# Tuning a minibinder against a YdhG-like domain-containing protein

The starting design is a 92-residue minibinder that lays its first strand alongside a strand of its target, a YdhG-like domain-containing protein, and rests two helices on the neighbouring surface.

Target sequence: MFTKKGDAAVLAKLRAMPAPYDGIGERLHAIIRENAPGLEPVVRWGLPFYVGGGEDVCYIKPGDTYVAFGFGETVNPAFEEGASMHPIVWNVTALDAETEARIAALVAKAVA

Starting binder: QKLMPMTLKISDGGNKFEISFGGSKLTVDKKGDTLTVKDKDGKEAKVSASELKGKSSEELFKIAEKVLKQIPDQADFFPAFLYVLKFIQRNQ

Binder residues 2 to 10 form backbone hydrogen bonds along the target stretch from S84 to T93. The binder's first helix meets target W45, while its second crosses target Y59, Y66, E73 and I88. All structures and outcomes here come from computation, not from laboratory measurement.

Each trial is compared with the baseline, the best design so far. Residues belong to the binder unless marked as the target's.

## Trial 1: F21L+Y83L

F21L+Y83L gives a much poorer predicted binder. In the baseline, F21 lies against target Y66 and N91, and Y83, on the second helix, hydrogen-bonds to target N76 and H86. Leucine offers neither a ring nor a hydroxyl, which may explain the loss, but the variant cannot be placed reliably enough to read its contacts.

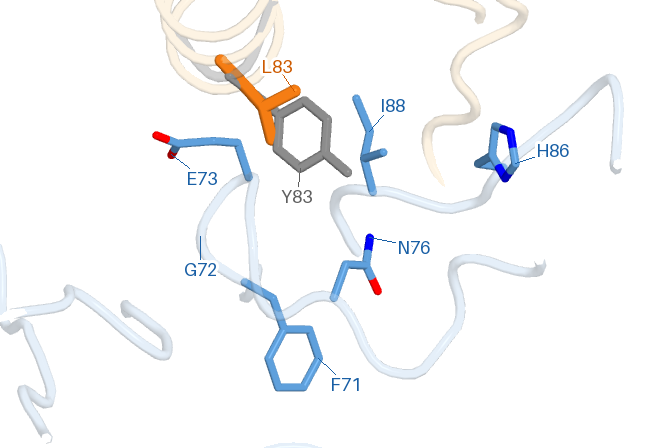
Y83L near target E73, N76, H86 and I88, with the old side chain gray, the new one orange and target residues blue. Throughout, dashed lines are the polar contacts of just the one model drawn; the discussion ignores those that don't recur across predictions.

## Trial 2: L3I+E58D

With L3I+E58D, predicted affinity is higher. I3 keeps the leucine's contacts with target W90, V92, T99 and I103, giving up target R102. On the first helix, the shorter D58 adds a hydrogen bond to target W45, which L82 now also touches. Better engagement of that tryptophan is a plausible cause, though either replacement could contribute. Both enter the baseline.

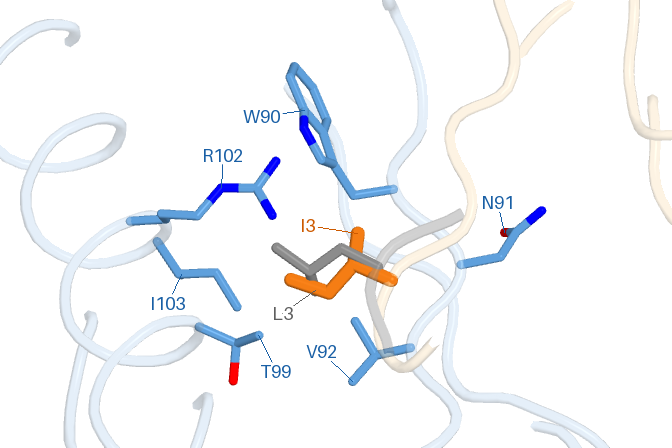
L3I among target W90, V92, T99, R102 and I103.

## Trial 3: I3L+L8Y

I3L+L8Y is expected to reduce affinity sharply. The restored leucine does not reach target I103 in this model. Y8 keeps its backbone bond to target H86 but stops packing against it, and I10 loses its backbone bond to target S84. A bulky tyrosine may loosen that end of the strand pairing.

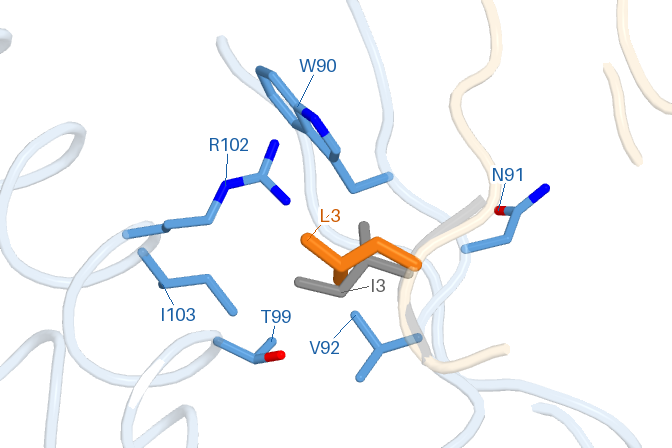
I3L with target W90, V92, T99 and I103.

## Trial 4: K2N+P5V

K2N+P5V makes a better predicted binder. Near the N-terminus, N2 trades the lysine's salt bridge with target D96 for a hydrogen bond and adds a backbone bond to target A94. V5 settles against target P87, which the proline only grazes. Valine also suits strands better than proline, so both replacements may improve the pairing. Both are carried forward.

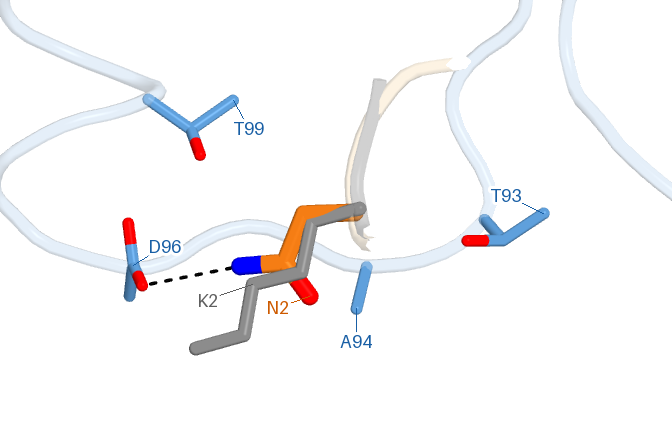
K2N beside target T93, A94, D96 and T99.

## Trial 5: M4K+F61E

Predicted affinity is lower with M4K+F61E. K4 retains the backbone bond but loses methionine's packing against target Y66 and N91. E61 gains a salt bridge to target R44 and a hydrogen bond to target W45, yet sits near the negative target D56. Lost packing and charge repulsion may outweigh the new bonds.

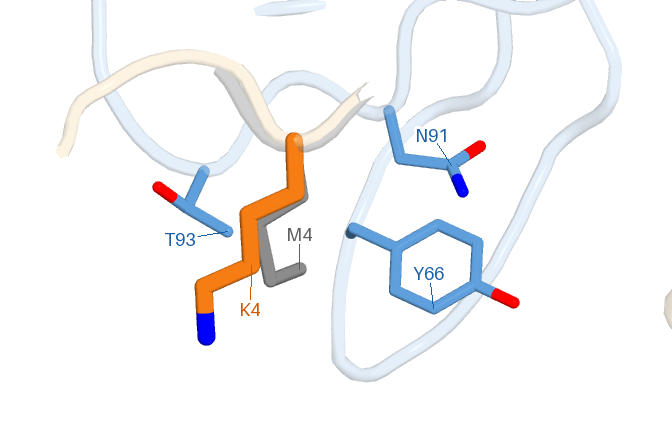
M4K near target Y66, N91 and T93.

## Trial 6: M6E+T7E+Y83I+R90E

M6E+T7E+Y83I+R90E is expected to hurt badly. The two strand glutamates preserve the earlier contacts, so suspicion falls on the second helix. I83 loses the hydrogen bonds to target N76 and H86, while E90 turns a salt bridge with target E73 into a meeting of like charges.

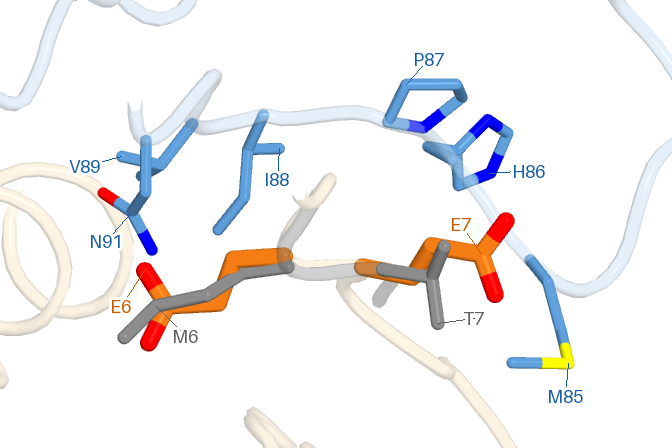
M6E and T7E along target M85, H86, I88 and V89.

## Trial 7: G22P+E44S+D73N+D76K

G22P+E44S+D73N+D76K leaves predicted affinity about the same, and the baseline stands. The first three positions make no lasting contact with the target before or after. K76 gives up the aspartate's hydrogen bond to target Y66, suggesting that this bond is dispensable.

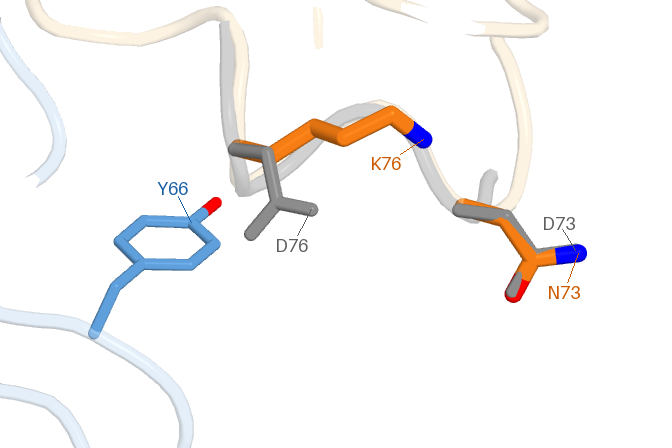
D76K and D73N, shown with target Y66.

## Trial 8: I19P+F21W

I19P+F21W is expected neither to help nor to hurt. On the second strand, W21 covers target Y66 and N91 as phenylalanine does, while P19 largely withdraws from target I88. Another large aromatic seems acceptable at 21, and the I19 contact appears minor. Neither replacement is kept.

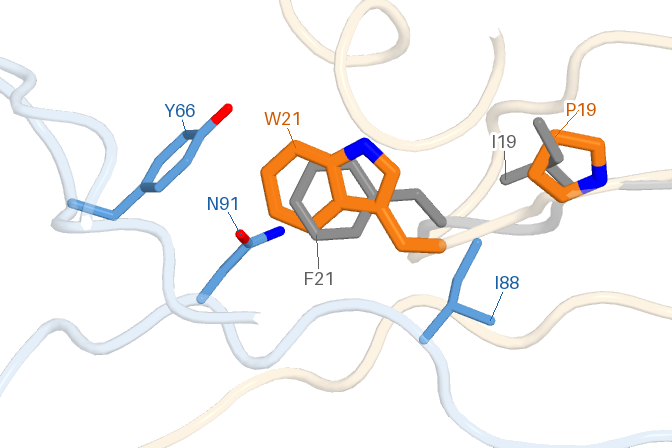
F21W and I19P with target Y66, I88 and N91.

## Trial 9: A80V+L82I

A80V+L82I yields a far poorer predicted binder. Position 80 still touches target I88 and position 82 still touches target W45, so their own contacts do not explain it. Beta-branched residues are less favorable in helices and might shift this one. Elsewhere, N2 loses its backbone bond to target A94, and L8 its packing against target H86.

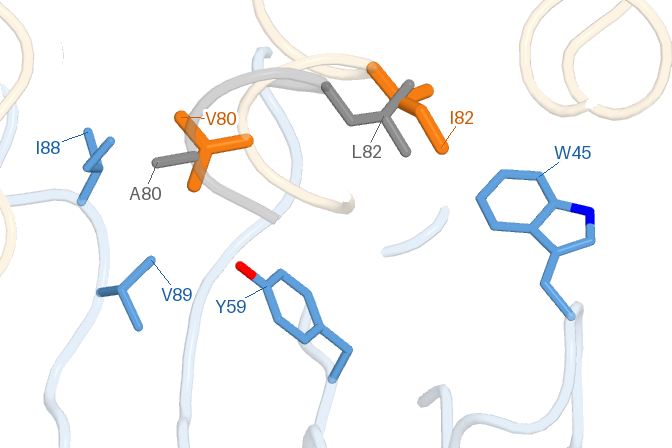
A80V and L82I with target W45, Y59, I88 and V89.

## Trial 10: L8N+D76M+A80S+Y83D

Predicted affinity is much lower for L8N+D76M+A80S+Y83D. N8 stops packing against target H86, M76 only brushes target Y66, and S80 slips from target I88. D83 lacks the tyrosine's hydrogen bonds and touches only target E73, another acid. Small polar groups probably cover this partly hydrophobic patch poorly.

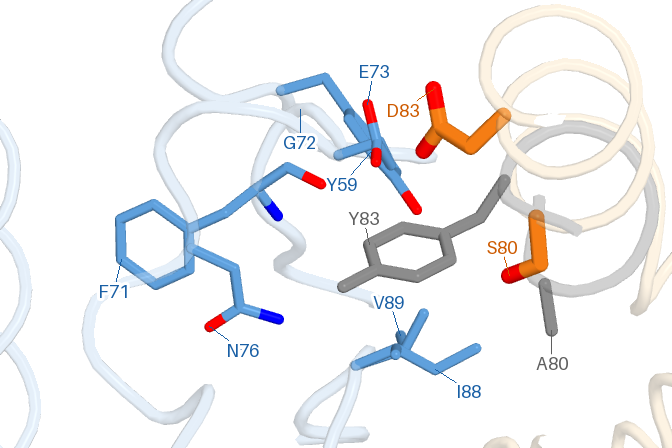
Y83D and A80S near target Y59, E73, N76 and I88.

## Trial 11: N2S+I3L+M4Y+L8I

N2S+I3L+M4Y+L8I is expected to reduce affinity. S2 and I8 reproduce the old contacts, but L3 touches target V92 in place of I103, and Y4 packs against target T93 instead of Y66 and N91. Y83 also loses its hydrogen bond to target H86. Intact backbone pairing apparently cannot offset these side-chain shifts.

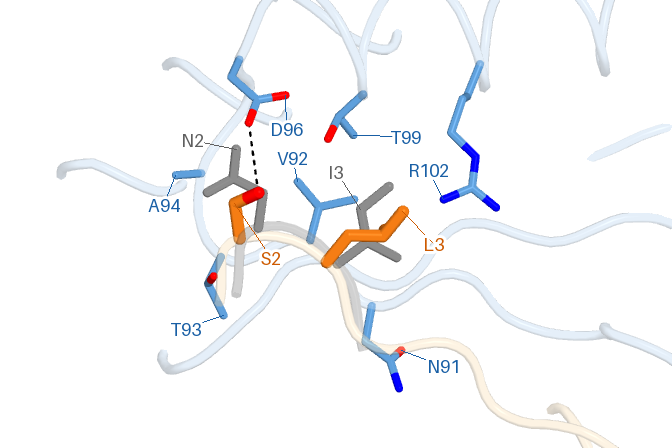
N2S and I3L beside target V92, T93, A94, D96 and T99.

## Trial 12: L8V+I10Y+F21M+F61K

The L8V+I10Y+F21M+F61K variant is a much poorer predicted binder. Y10 adds packing against target S84 and H86, but V8 loses its own against the latter, and M21 leaves target Y66. K61 abandons target W45, which also loses its S57 contact and D58 hydrogen bond. The first helix's weakened hold is a likely contributor.

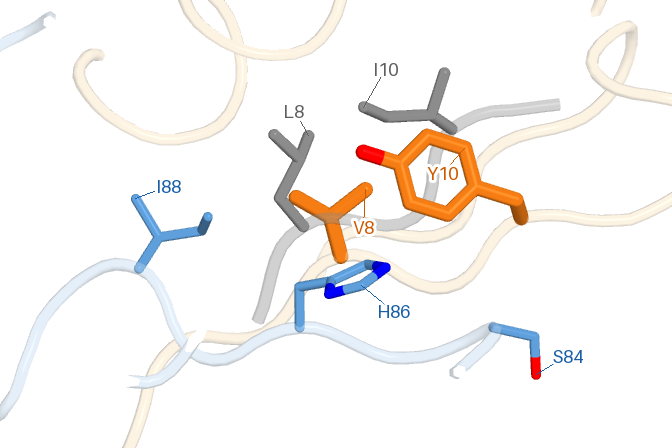
L8V and I10Y along target S84, H86 and I88.

## Trial 13: D39S+F61H+P79L+K86N

D39S+F61H+P79L+K86N is expected to enhance affinity. L79 keeps the proline's contacts with target Y59 and K61 and extends to target L47. H61 keeps a ring against target W45, and D58 gains a salt bridge to target R44. Position 86 still touches target E73, and position 39 stays off the interface. Removing a helical proline may help, but no replacement is isolated. All four join the baseline.

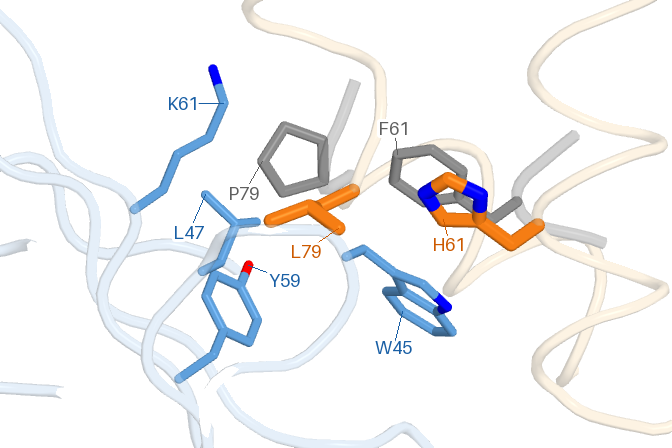
P79L and F61H with target W45, L47, Y59 and K61.

## Trial 14: F21Y+D76R+L79I+Y83M

With F21Y+D76R+L79I+Y83M, predicted affinity is far lower. Y21 hydrogen-bonds to target N91 but leaves target Y66, which R76 scarcely reaches, and I79 loses target K61. M83 still finds packing partners but lacks the bonds to target N76 and H86, suggesting that hydrophobic bulk alone is insufficient there.

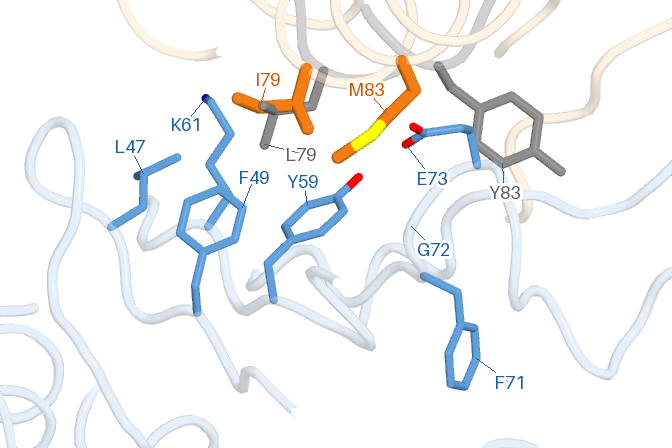
Y83M and L79I among target L47, Y59, K61, G72 and E73.

## Trial 15: L8I+F21V+A75V+L82V

L8I+F21V+A75V+L82V is expected to hurt substantially. I8 retains the leucine's contacts, and position 75 has little to lose. V21, however, no longer spans target Y66 and N91, and V82 falls short of target W45. The smaller side chains probably leave both aromatic patches less well covered.

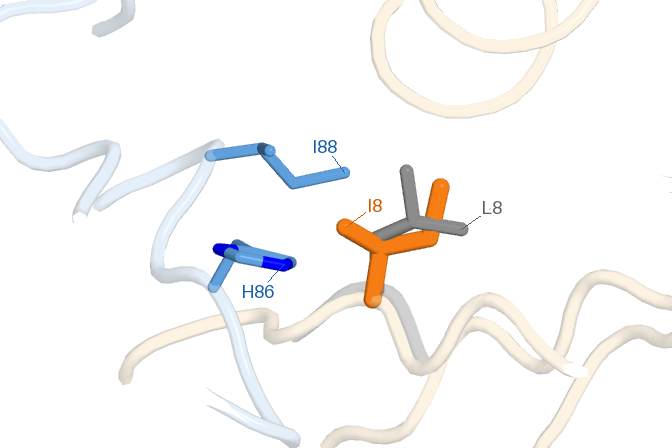
L8I beside target H86 and I88.

## Trial 16: M6I+K9T+L79V+R90H

M6I+K9T+L79V+R90H gives a comparable predicted binder and is not adopted. I6 adds packing against target I88, while T9 mostly releases target M85. V79 exchanges target L47 for V89, so reaching that leucine seems optional. H90 holds target E73 through a hydrogen bond instead of a salt bridge. Gains and losses may cancel.

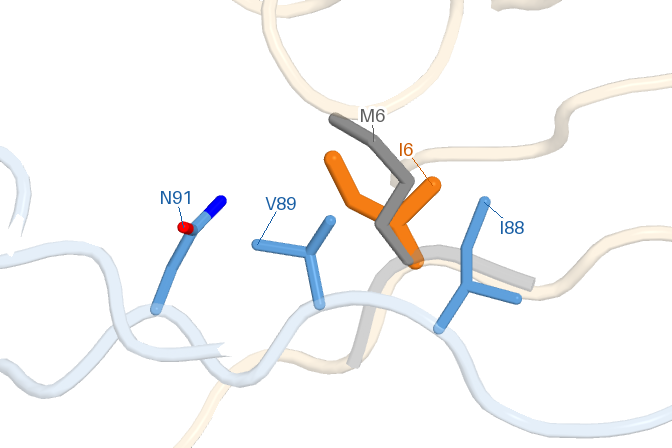
M6I near target I88, V89 and N91.

## Trial 17: V5A+A75E+L79P+Y83F

V5A+A75E+L79P+Y83F lowers predicted affinity. A5 retreats from target P87, E75 finds no stable partner, and P79 loses target L47. F83 preserves most of the tyrosine's packing but neither hydrogen bond. The decline is milder than in the other trials replacing Y83, consistent with roles for both ring and hydroxyl, although the accompanying replacements differ.

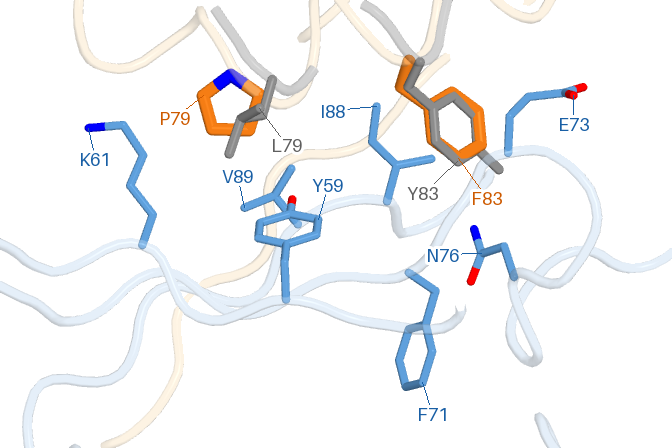
Y83F and L79P with target Y59, K61, E73, N76 and I88.

## The final design: K2N+L3I+P5V+D39S+E58D+F61H+P79L+K86N

The best design combines trials 2, 4 and 13. It is a much better predicted binder than the start, and its interface is modelled with confidence.

Final binder: QNIMVMTLKISDGGNKFEISFGGSKLTVDKKGDTLTVKSKDGKEAKVSASELKGKSSDELHKIAEKVLKQIPDQADFFLAFLYVLNFIQRNQ

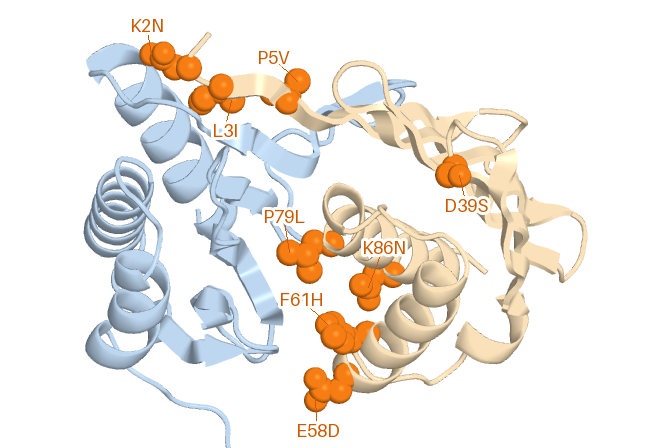
The final complex, with the target pale blue, the binder pale orange and side chains that differ from the start as orange spheres.

## What this target wants from a binder

Every trial changes several residues, so individual preferences are inferences. The predictions favor a strand paired along target S84 to A94, with a short polar residue at 2, isoleucine at 3, methionine at 4, valine at 5 and leucine at 8. Position 21 does best with phenylalanine or tryptophan across target Y66 and N91.

Around target W45, they favor aspartate at 58, a ring at 61 and leucine at 82. On the second helix, they also favor alanine at 80, leucine or valine at 79, a hydrogen-bond donor at 90 for target E73, and especially tyrosine at 83, bonding to target N76 and H86.

The predictions argue against replacing Y83, shrinking F21, putting glutamate or lysine at 61, facing target E73 with acids, or introducing beta-branched residues at 80 and 82.